# Shaping a nanobody against the thioesterase YigI

A leucine on a helix of YigI, a medium/long-chain acyl-CoA thioesterase from Burkholderiales, lay at the centre of the site studied here. Serines flanked it, and a nearby loop offered two arginines and a proline. The binder was a nanobody (VHH).

Target sequence: MSAEFTPDEAVSVMALSMPGCVRGLGITVDELGEGRASLRMPANEMSCREGEIFAGQALATLADTAMCFAVWSDGRGRRPIATVDLHVTFLRGGGKEDLLAHAEVIRSGKTLAFCRVSMVLAHSGKEIATAVATFSLPA

Starting nanobody: EVQLVESGGGLVQPGRSLTLSCAASGFTFSRYNMGWYRQAPGKQRELVAAIVGTSTSYADSVKGRFTISRDNAKNSIYLQMNSLRPEDTALYYCAADNAIEAKSYWGQGTQVTVSS

Structure prediction before any mutation:
């Protein structure tokens, strides 16, 4: 409708507007739209701990980022939003392949948005973590 | 009116150099992070080089060959491209982004073609 969060803008945000610790994970954007975002994180030295297993800190970072992009994909576009809470459930270990985060808005209201994300290994399809989050939206 | 205007593209032989420039106007330049992107026909736009604060970063494919620099007094960024290869052929875009204002700006692009 008014402003759409586009793939070009998402590429700009990932490279120019994320802190170094997020930018270092090599996260890319696969899909955006209709209150959804699918992001991809490679398994590498920055995202993994010993044994090439995705670190919990990287999983939490990917979860927060993916759900933020889902909020921006809710039809109202990019705007300054803040994470209020983030709850990550680590289901099992996994690594050695790309991780996909499939985030979606559960509800996007006037002042709050509620999201969930599933994080699955790209080749094996194994879900290694899930998360939910609440975001504060600008007035 | 915000403008980002790229210049300096052209046709060059492999192994040669080019310098791209991007002149910005219509926003507070010093408050924006800046980058160079490129898009080859049929491919997705990809980051080439970025300046975020005082930190620079580069795509692996261009590290050691390309250098990004920034001149706030001239509201400009530059991309020095050395040892050019045919796979560097693309439309090169200047981009600006500010997280606080949640704004992105893009230039129209300048073509770089590397061929014998």
């Amino acid at each position: 409708m008014s402003a759409e969060f586009t793939p070009d803008e998402a590429v700009s945000v990932m490279a120019l507007s994320m802190p170094g610790c997020v930018r270092g994970l090599g996260i890319t954007v696969d899909e955006l739209g209709e209150g959804r975002a699918s992001l991809r994180m490679p398994a590498n030295e920055m995202s993994c701990r010993e044994g090439e297993i995705f670190a919990g800190q990287a999983l939490a970072t990917l979860a927060d980022t993916a759900m933020c992009f889902a909020v921006w994909s809710d039809g109202r576009g990019r705007r300054p939003i803040a994470t209020v809470d983030l709850h990550v459930t680590f289901l099992r270990g996994g690594g050695k392949e790309d991780l996909l985060a499939h985030a979606e808005v559960i509800r996007s209201g006037k002042t709050l948005a509620f999201c969930r994300v599933s994080m699955v290994l790209a080749h094996s399809g194994k879900e290694i973590a899930t998360a939910v989050a609440t975001f504060s939206l600008p007035a | 009116e915000v403008q980002l205007v790229e210049s300096g593209g052209g046709l060059v032989q492999p192994g040669r150099s080019l310098t791209l420039s991007c002149a910005a106007s219509g926003f507070t330049f010093s408050r924006y992070n800046m980058g160079w992107y490129r898009q080859a026909p049929g491919k997705q736009r990809e980051l080439v080089a970025a300046i975020v604060g005082t930190s620079t970063s580069y795509a692996d494919s261009v590290k050691g060959r390309f250098t990004i620099s920034r001149d706030n007094a001239k509201n400009s960024i530059y991309l020095q491209m050395n040892s050019l290869r045919p796979e560097d052929t693309a439309l090169y875009y200047c981009a600006a982004d500010n997280a606080i204002e949640a704004k992105s700006y893009w230039g129209q692009g300048t073509q770089v073609t590397v061929s014998s």

Every structure and outcome below was computed, and none was confirmed by experiment. Residues are numbered sequentially along each chain, without an antibody scheme. Each variant was made from the best design so far, called the parent sequence, and compared with it.

In the starting model, binder residues N33, V52 and D97 surrounded that leucine, target L16, while binder A102 faced the loop. From the nanobody's framework, Y37 met target V11, L47 met target A15, and R45 and W106 met target D8.

## CDR2 and CDR3 beside the target's arginines

The first variant combined S55T in CDR2 with N98S in CDR3. S55 had no lasting contact with the target, and N98 only grazed target S17 and R78. In summary, the prediction was an improvement, and both changes were carried forward. T55 still made no steady contact, but S98 formed a backbone hydrogen bond with target R78, and binder D97 gained contact with target V13. The smaller serine may have let CDR3 settle closer, although the two changes were not separated.

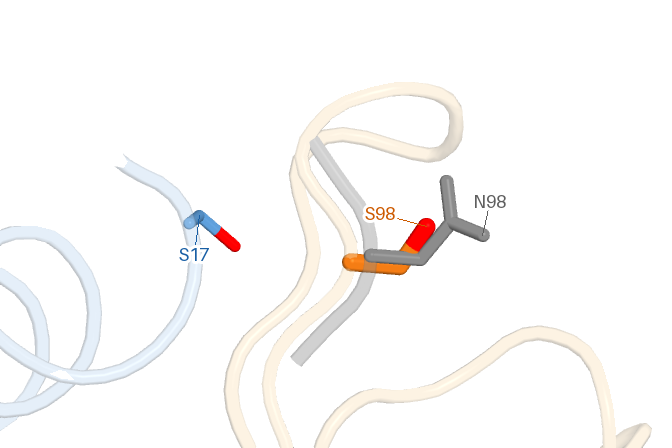
N98S near target S17, with the old side chain in gray, the new one in orange and the target in blue. Only one of the repeated predictions is pictured each time, with dashes for its possible hydrogen bonds; only those that persist from model to model count as bonds in the text.

Next came V52W with A102E. V52 rested against target L16 and R23, and A102 against target R78 and R79. Relative to the parent sequence, predicted binding deteriorated sharply. The nanobody could not be placed reliably, leaving no contacts to interpret. A glutamate facing two arginines looks attractive, but any benefit was not enough to carry this pair.

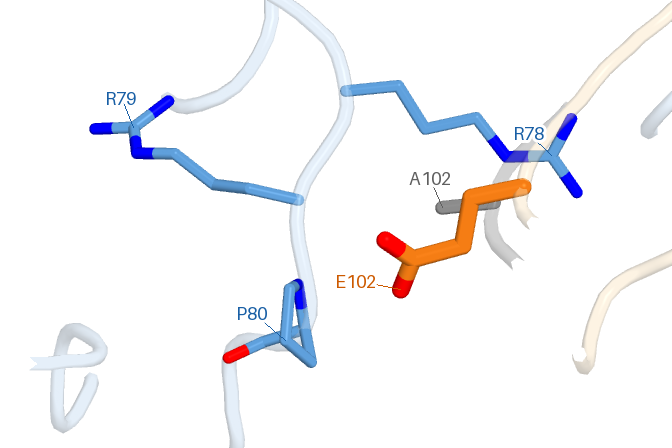
A102E beside target R78, R79 and P80.

V52W was then made alone, replacing the valine that touched target L16 and R23. Introducing it gave much looser binding in the model. The tryptophan kept both contacts and hydrogen-bonded to the backbone of target L16. Elsewhere, binder S104 gained a hydrogen bond to target R78, while binder D97 lost target V13. The bulky ring probably shifted the nanobody's seating, a cost that new hydrogen bonds need not repay.

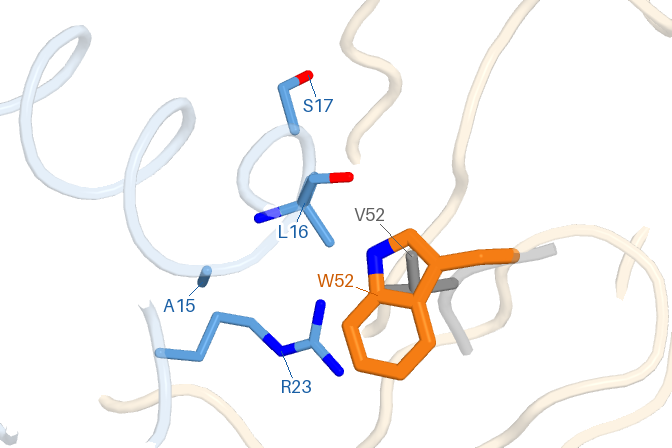
V52W among target A15, L16, S17 and R23.

## The margins of CDR1 and CDR3

M34F and G35Y altered adjacent CDR1 residues, each in faint contact with target L16. The computed result was a large setback, with no dependable arrangement of the complex. Position 34 usually points into a nanobody's core, and glycine leaves room for its neighbours, so two aromatic rings may have crowded the fold or the interface.

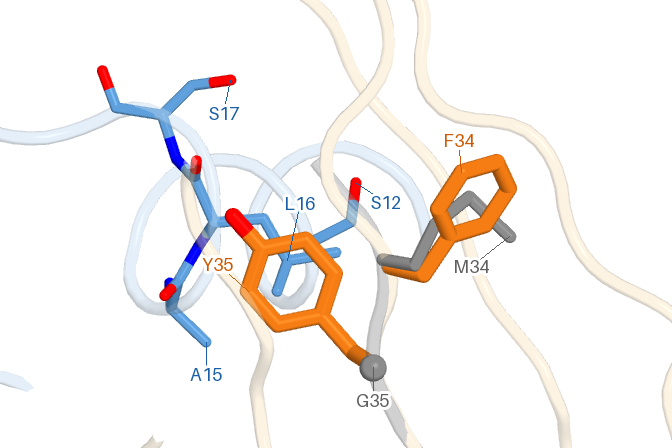
M34F and G35Y, laid onto the parent's pose, with target S12, A15, L16 and S17.

K103E reversed the charge of a CDR3 residue that just brushed target R78. Against the parent sequence, modelled binding deteriorated. The glutamate stayed equally marginal and formed no salt bridge, so the contacts did not explain the loss. Longer-range repulsion from target E9 was one possibility.

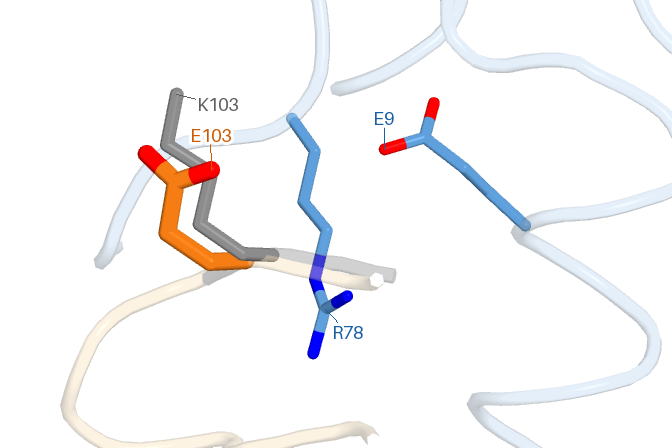
K103E with target E9 and R78.

Another variant joined A96L to K103V. A96 made only slight contact with target L16, as K103 did with target R78. With these changes in place, much looser binding was predicted. L96 merely skimmed target S12 and L16, V103 remained at the fringe of target R78, and binder D97 lost target V13. The added hydrophobic surface found little to cover and may have distorted CDR3, though neither change could be blamed alone.

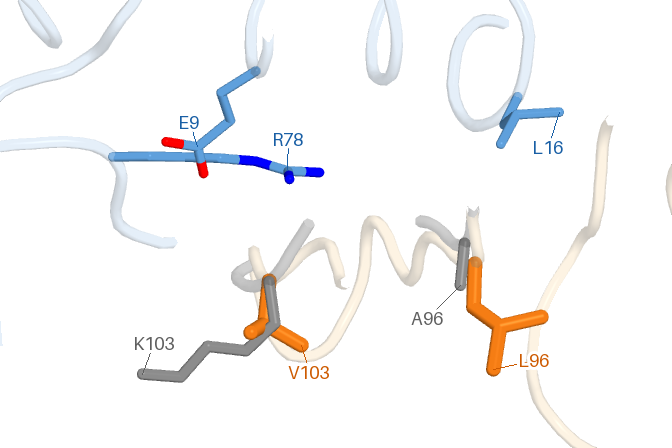
A96L and K103V with target E9, L16 and R78.

## Across the helix and its neighbouring loop

V52E and A102Q put polar side chains where valine had met target L16 and R23 and alanine had met target R78 and R79. Together they amounted to a large predicted setback. E52 formed a salt bridge with target R23 but no longer covered L16, while Q102 extended its reach to target P80. Binder S104 gained a hydrogen bond to target R78, and binder A99 lost its backbone bond with target S17. Uncovering the leucine plausibly outweighed the gains.

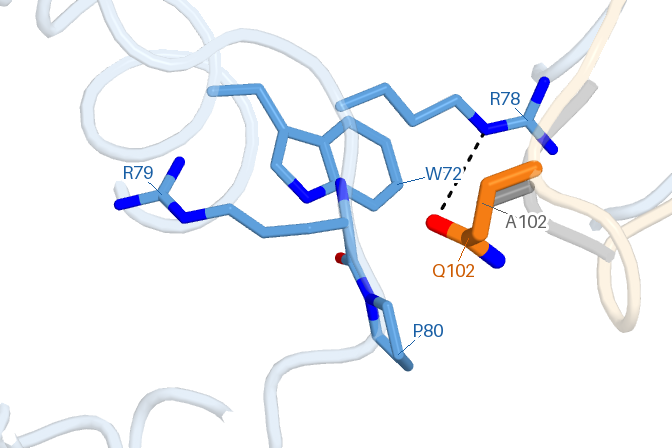
A102Q with target W72, R78, R79 and P80.

S98N, a return to the starting residue, was paired with S104A. S98 had a backbone hydrogen bond with target R78, while S104 lay against target E9 and hydrogen-bonded to target S12. Compared with the parent sequence, expected binding weakened. Both bonds disappeared, and the new residues made only glancing contacts. Binder A99 gained contact with target S17, but D97 lost target V13. One or both serines probably helped to seat CDR3.

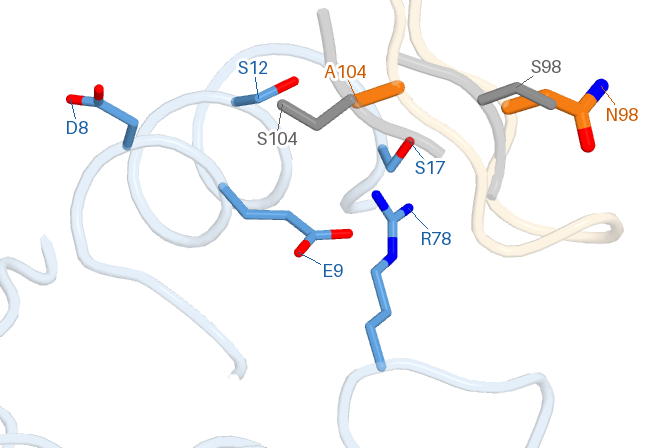
S98N and S104A with target D8, E9, S12, S17 and R78.

D97Y was combined with S104R. D97 hydrogen-bonded to target S12 and S17, lay against S12, V13 and L16, and formed a salt bridge with R78. Binder S104 engaged target E9 and S12. Introducing the pair led to far looser predicted binding, and no trustworthy pose emerged. Two large side chains may simply not have fitted where two small polar ones had been.

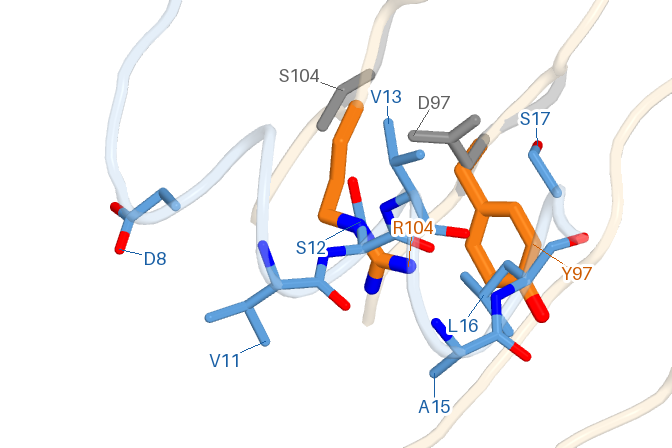
D97Y and S104R, laid onto the parent's pose, with target D8, V11, S12, V13, A15, L16 and S17.

## Around target L16

N33L replaced a CDR1 asparagine that both touched target L16 and hydrogen-bonded to its backbone. The modelled outcome was a large setback, and the nanobody's position became uncertain. Leucine is close to asparagine in size but has no amide, which suggested that the hydrogen bond mattered.

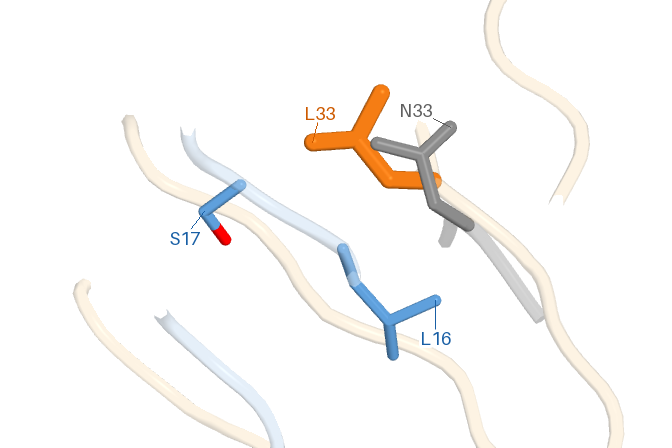
N33L beside target L16 and S17.

V52R and S98T changed the valine against target L16 and R23 and the serine bonded to target R78. Relative to the parent sequence, computed binding declined. T98 preserved the backbone hydrogen bond. R52 bonded to the backbone of target A15 and L16, but pressed its positive charge close to target R23. Hydrogen bonds with target S17 were gained by binder N33 and D97 and lost by A99. Charge repulsion and the loss of valine's hydrophobic contact were plausible causes.

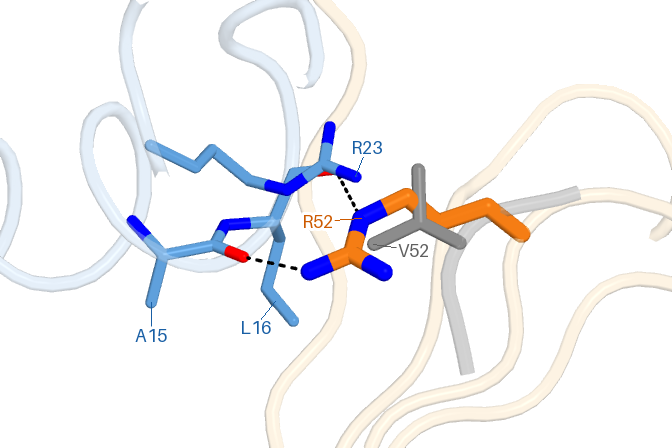
V52R with target A15, L16 and R23.

A95L enlarged a residue at the base of CDR3 that scarcely reached target L16. Once it was introduced, the model showed tighter binding, and the change joined the parent sequence. L95 nestled against target S12 and L16. It likely filled spare room beside the helix and buried more hydrophobic surface, something leucine at neighbouring position 96 had not appeared to do.

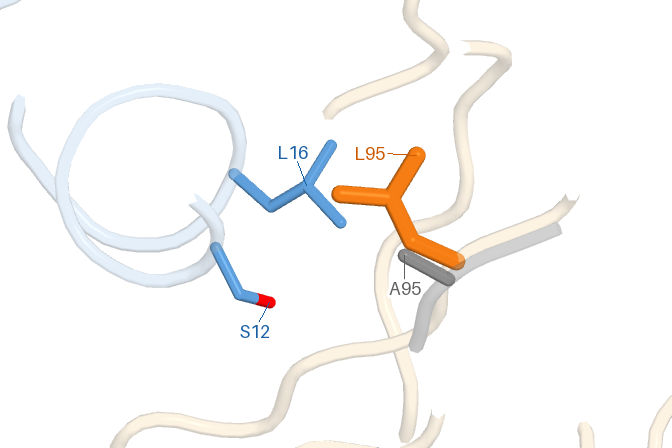
A95L beside target S12 and L16.

N33I revisited the asparagine that held target L16 by both close contact and a backbone hydrogen bond. The prediction came out as a large setback. Isoleucine still touched the leucine but could not supply the bond. Binder V52 lost target L16 and R23, and target S12 exchanged its hydrogen bond with binder D97 for one with W106. The asparagine's amide therefore seemed to help align the surrounding interface.

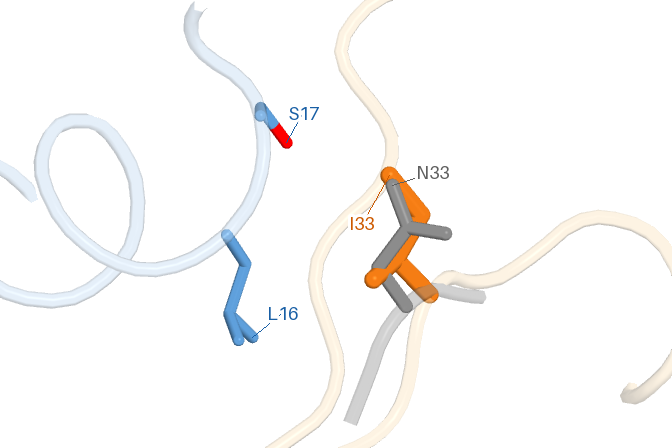
N33I beside target L16 and S17.

## The helix serines and target R78

D97M removed the carboxylate that linked target S12, S17 and R78. Set against the parent sequence, predicted binding deteriorated greatly. Methionine lay along target S12, V13, L16 and S17, without the hydrogen bonds or salt bridge. Binder Y37 gained a bond to target S12 and A99 touched target S17, but binder Y37, L47 and L95 lost close contact with target V11, A15 and S12, respectively. Nonpolar contact apparently could not replace the polar network.

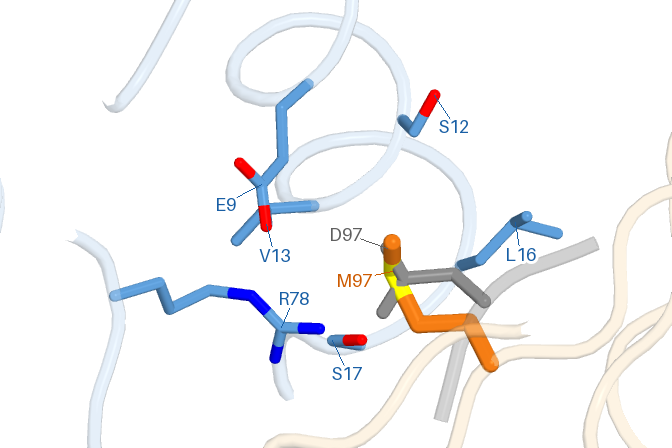
D97M among target E9, S12, V13, L16, S17 and R78.

D97E lengthened the same side chain, between the target's serines and R78, by one methylene group. Making this change produced much looser computed binding. Glutamate retained the hydrogen bonds and salt bridge, and binder Y37 even gained contact with target A15, so the contacts offered no explanation. The longer chain may have reached those partners only with strain.

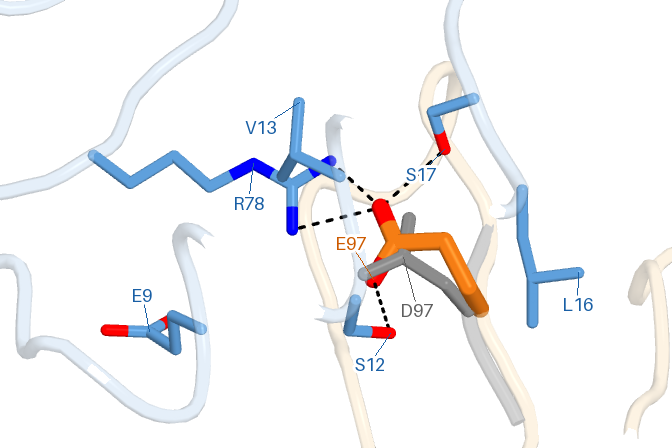
D97E among target E9, S12, V13, L16, S17 and R78.

N33V was tried with S104T. N33 was bonded to the backbone of target L16, and S104 in this parent rested on target E9. The overall prediction was a large setback, with no reliable placement of the nanobody. Losing the amide fitted the results for N33L and N33I, while the threonine's own effect remained unknown.

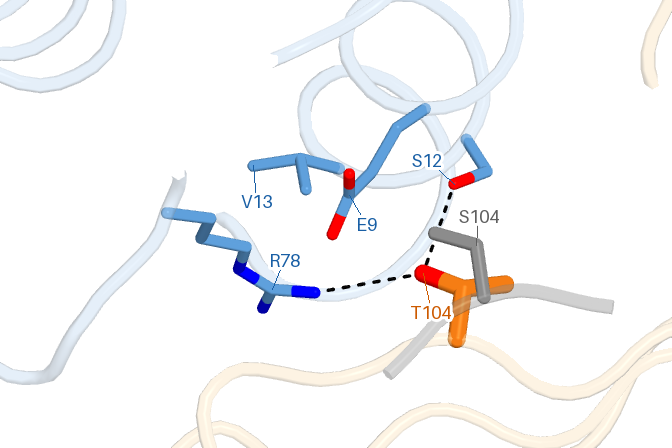
S104T with target E9, S12, V13 and R78.

A102L enlarged an alanine that, in this parent, leaned on target R78. Relative to the parent sequence, modelled binding improved, and the change was kept. Leucine spread across target R78, R79 and P80, probably covering the proline ring and the arginines' hydrocarbon stems. Binder D97 and A99 lost hydrogen bonds with target S12 and S17, respectively, while W106 gained one with target S12. Glutamine had reached the same loop residues, but both it and glutamate had come with changes at binder position 52 that could have masked a benefit.

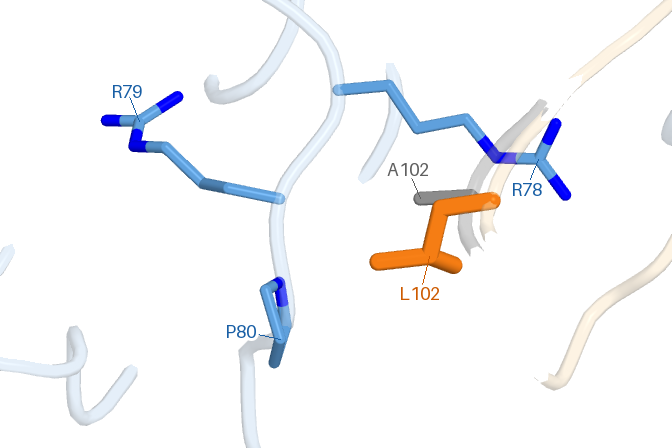
A102L beside target R78, R79 and P80.

D97Y was then made alone. The aspartate touched target S12, V13 and L16, hydrogen-bonded to S17 and paired with R78. With tyrosine introduced, far looser binding was expected. Y97 lay against target V13, L16 and S17 and offered R78 a hydrogen bond in place of the salt bridge. Binder S98 lost its bond with target R78, L102 lost target P80, and S104 traded close contact with target E9 for a hydrogen bond. The neutral ring likely pushed CDR3 out of position.

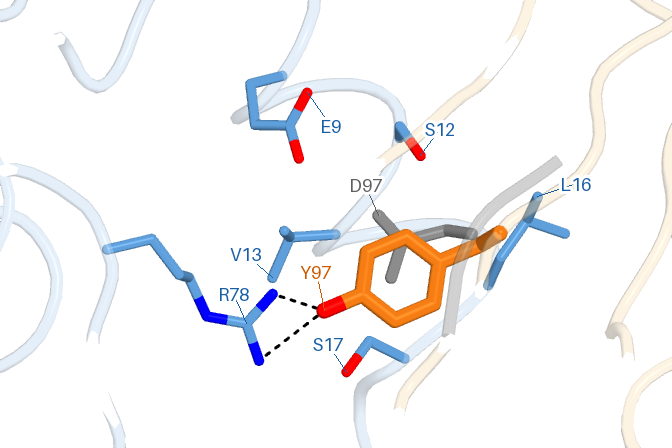
D97Y among target E9, S12, V13, L16, S17 and R78.

## The interface as a whole

The best design carried S55T, A95L, N98S and A102L. It was predicted to bind far better than the starting nanobody, and its interface was modelled with confidence.

Final nanobody: EVQLVESGGGLVQPGRSLTLSCAASGFTFSRYNMGWYRQAPGKQRELVAAIVGTTTSYADSVKGRFTISRDNAKNSIYLQMNSLRPEDTALYYCLADSAIELKSYWGQGTQVTVSS

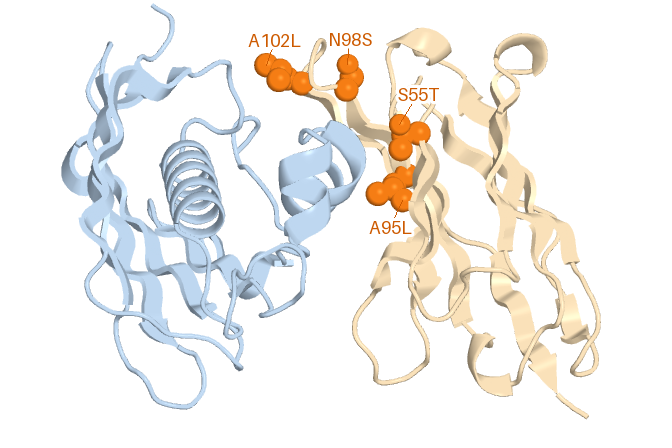
The whole final complex, with the target in pale blue, the binder in pale orange and the side chains that differ from the start as orange spheres.

The predictions favored a binder with two precise polar anchors: asparagine at 33, bonded to the backbone of target L16, and aspartate at 97, bridging target S17 and R78. Around these they favored aliphatic side chains, with valine at 52 and leucine at 95 enclosing target L16, and leucine at 102 covering the target's R78 to P80 loop. Serines at binder positions 98 and 104 also appeared suitable, though that evidence came from paired changes. Framework residues Y37, R45, L47 and W106 lined the helix but were never varied.

The predictions disfavored hydrophobic replacements at binder position 33, every replacement tried at 97 (even glutamate), tryptophan at 52 and glutamate at 103. Less directly, they argued against charged residues at 52 and added bulk at 34, 35 and 96. Extra size was rewarded where an alanine could grow onto nearby target surface while both anchors stayed in place.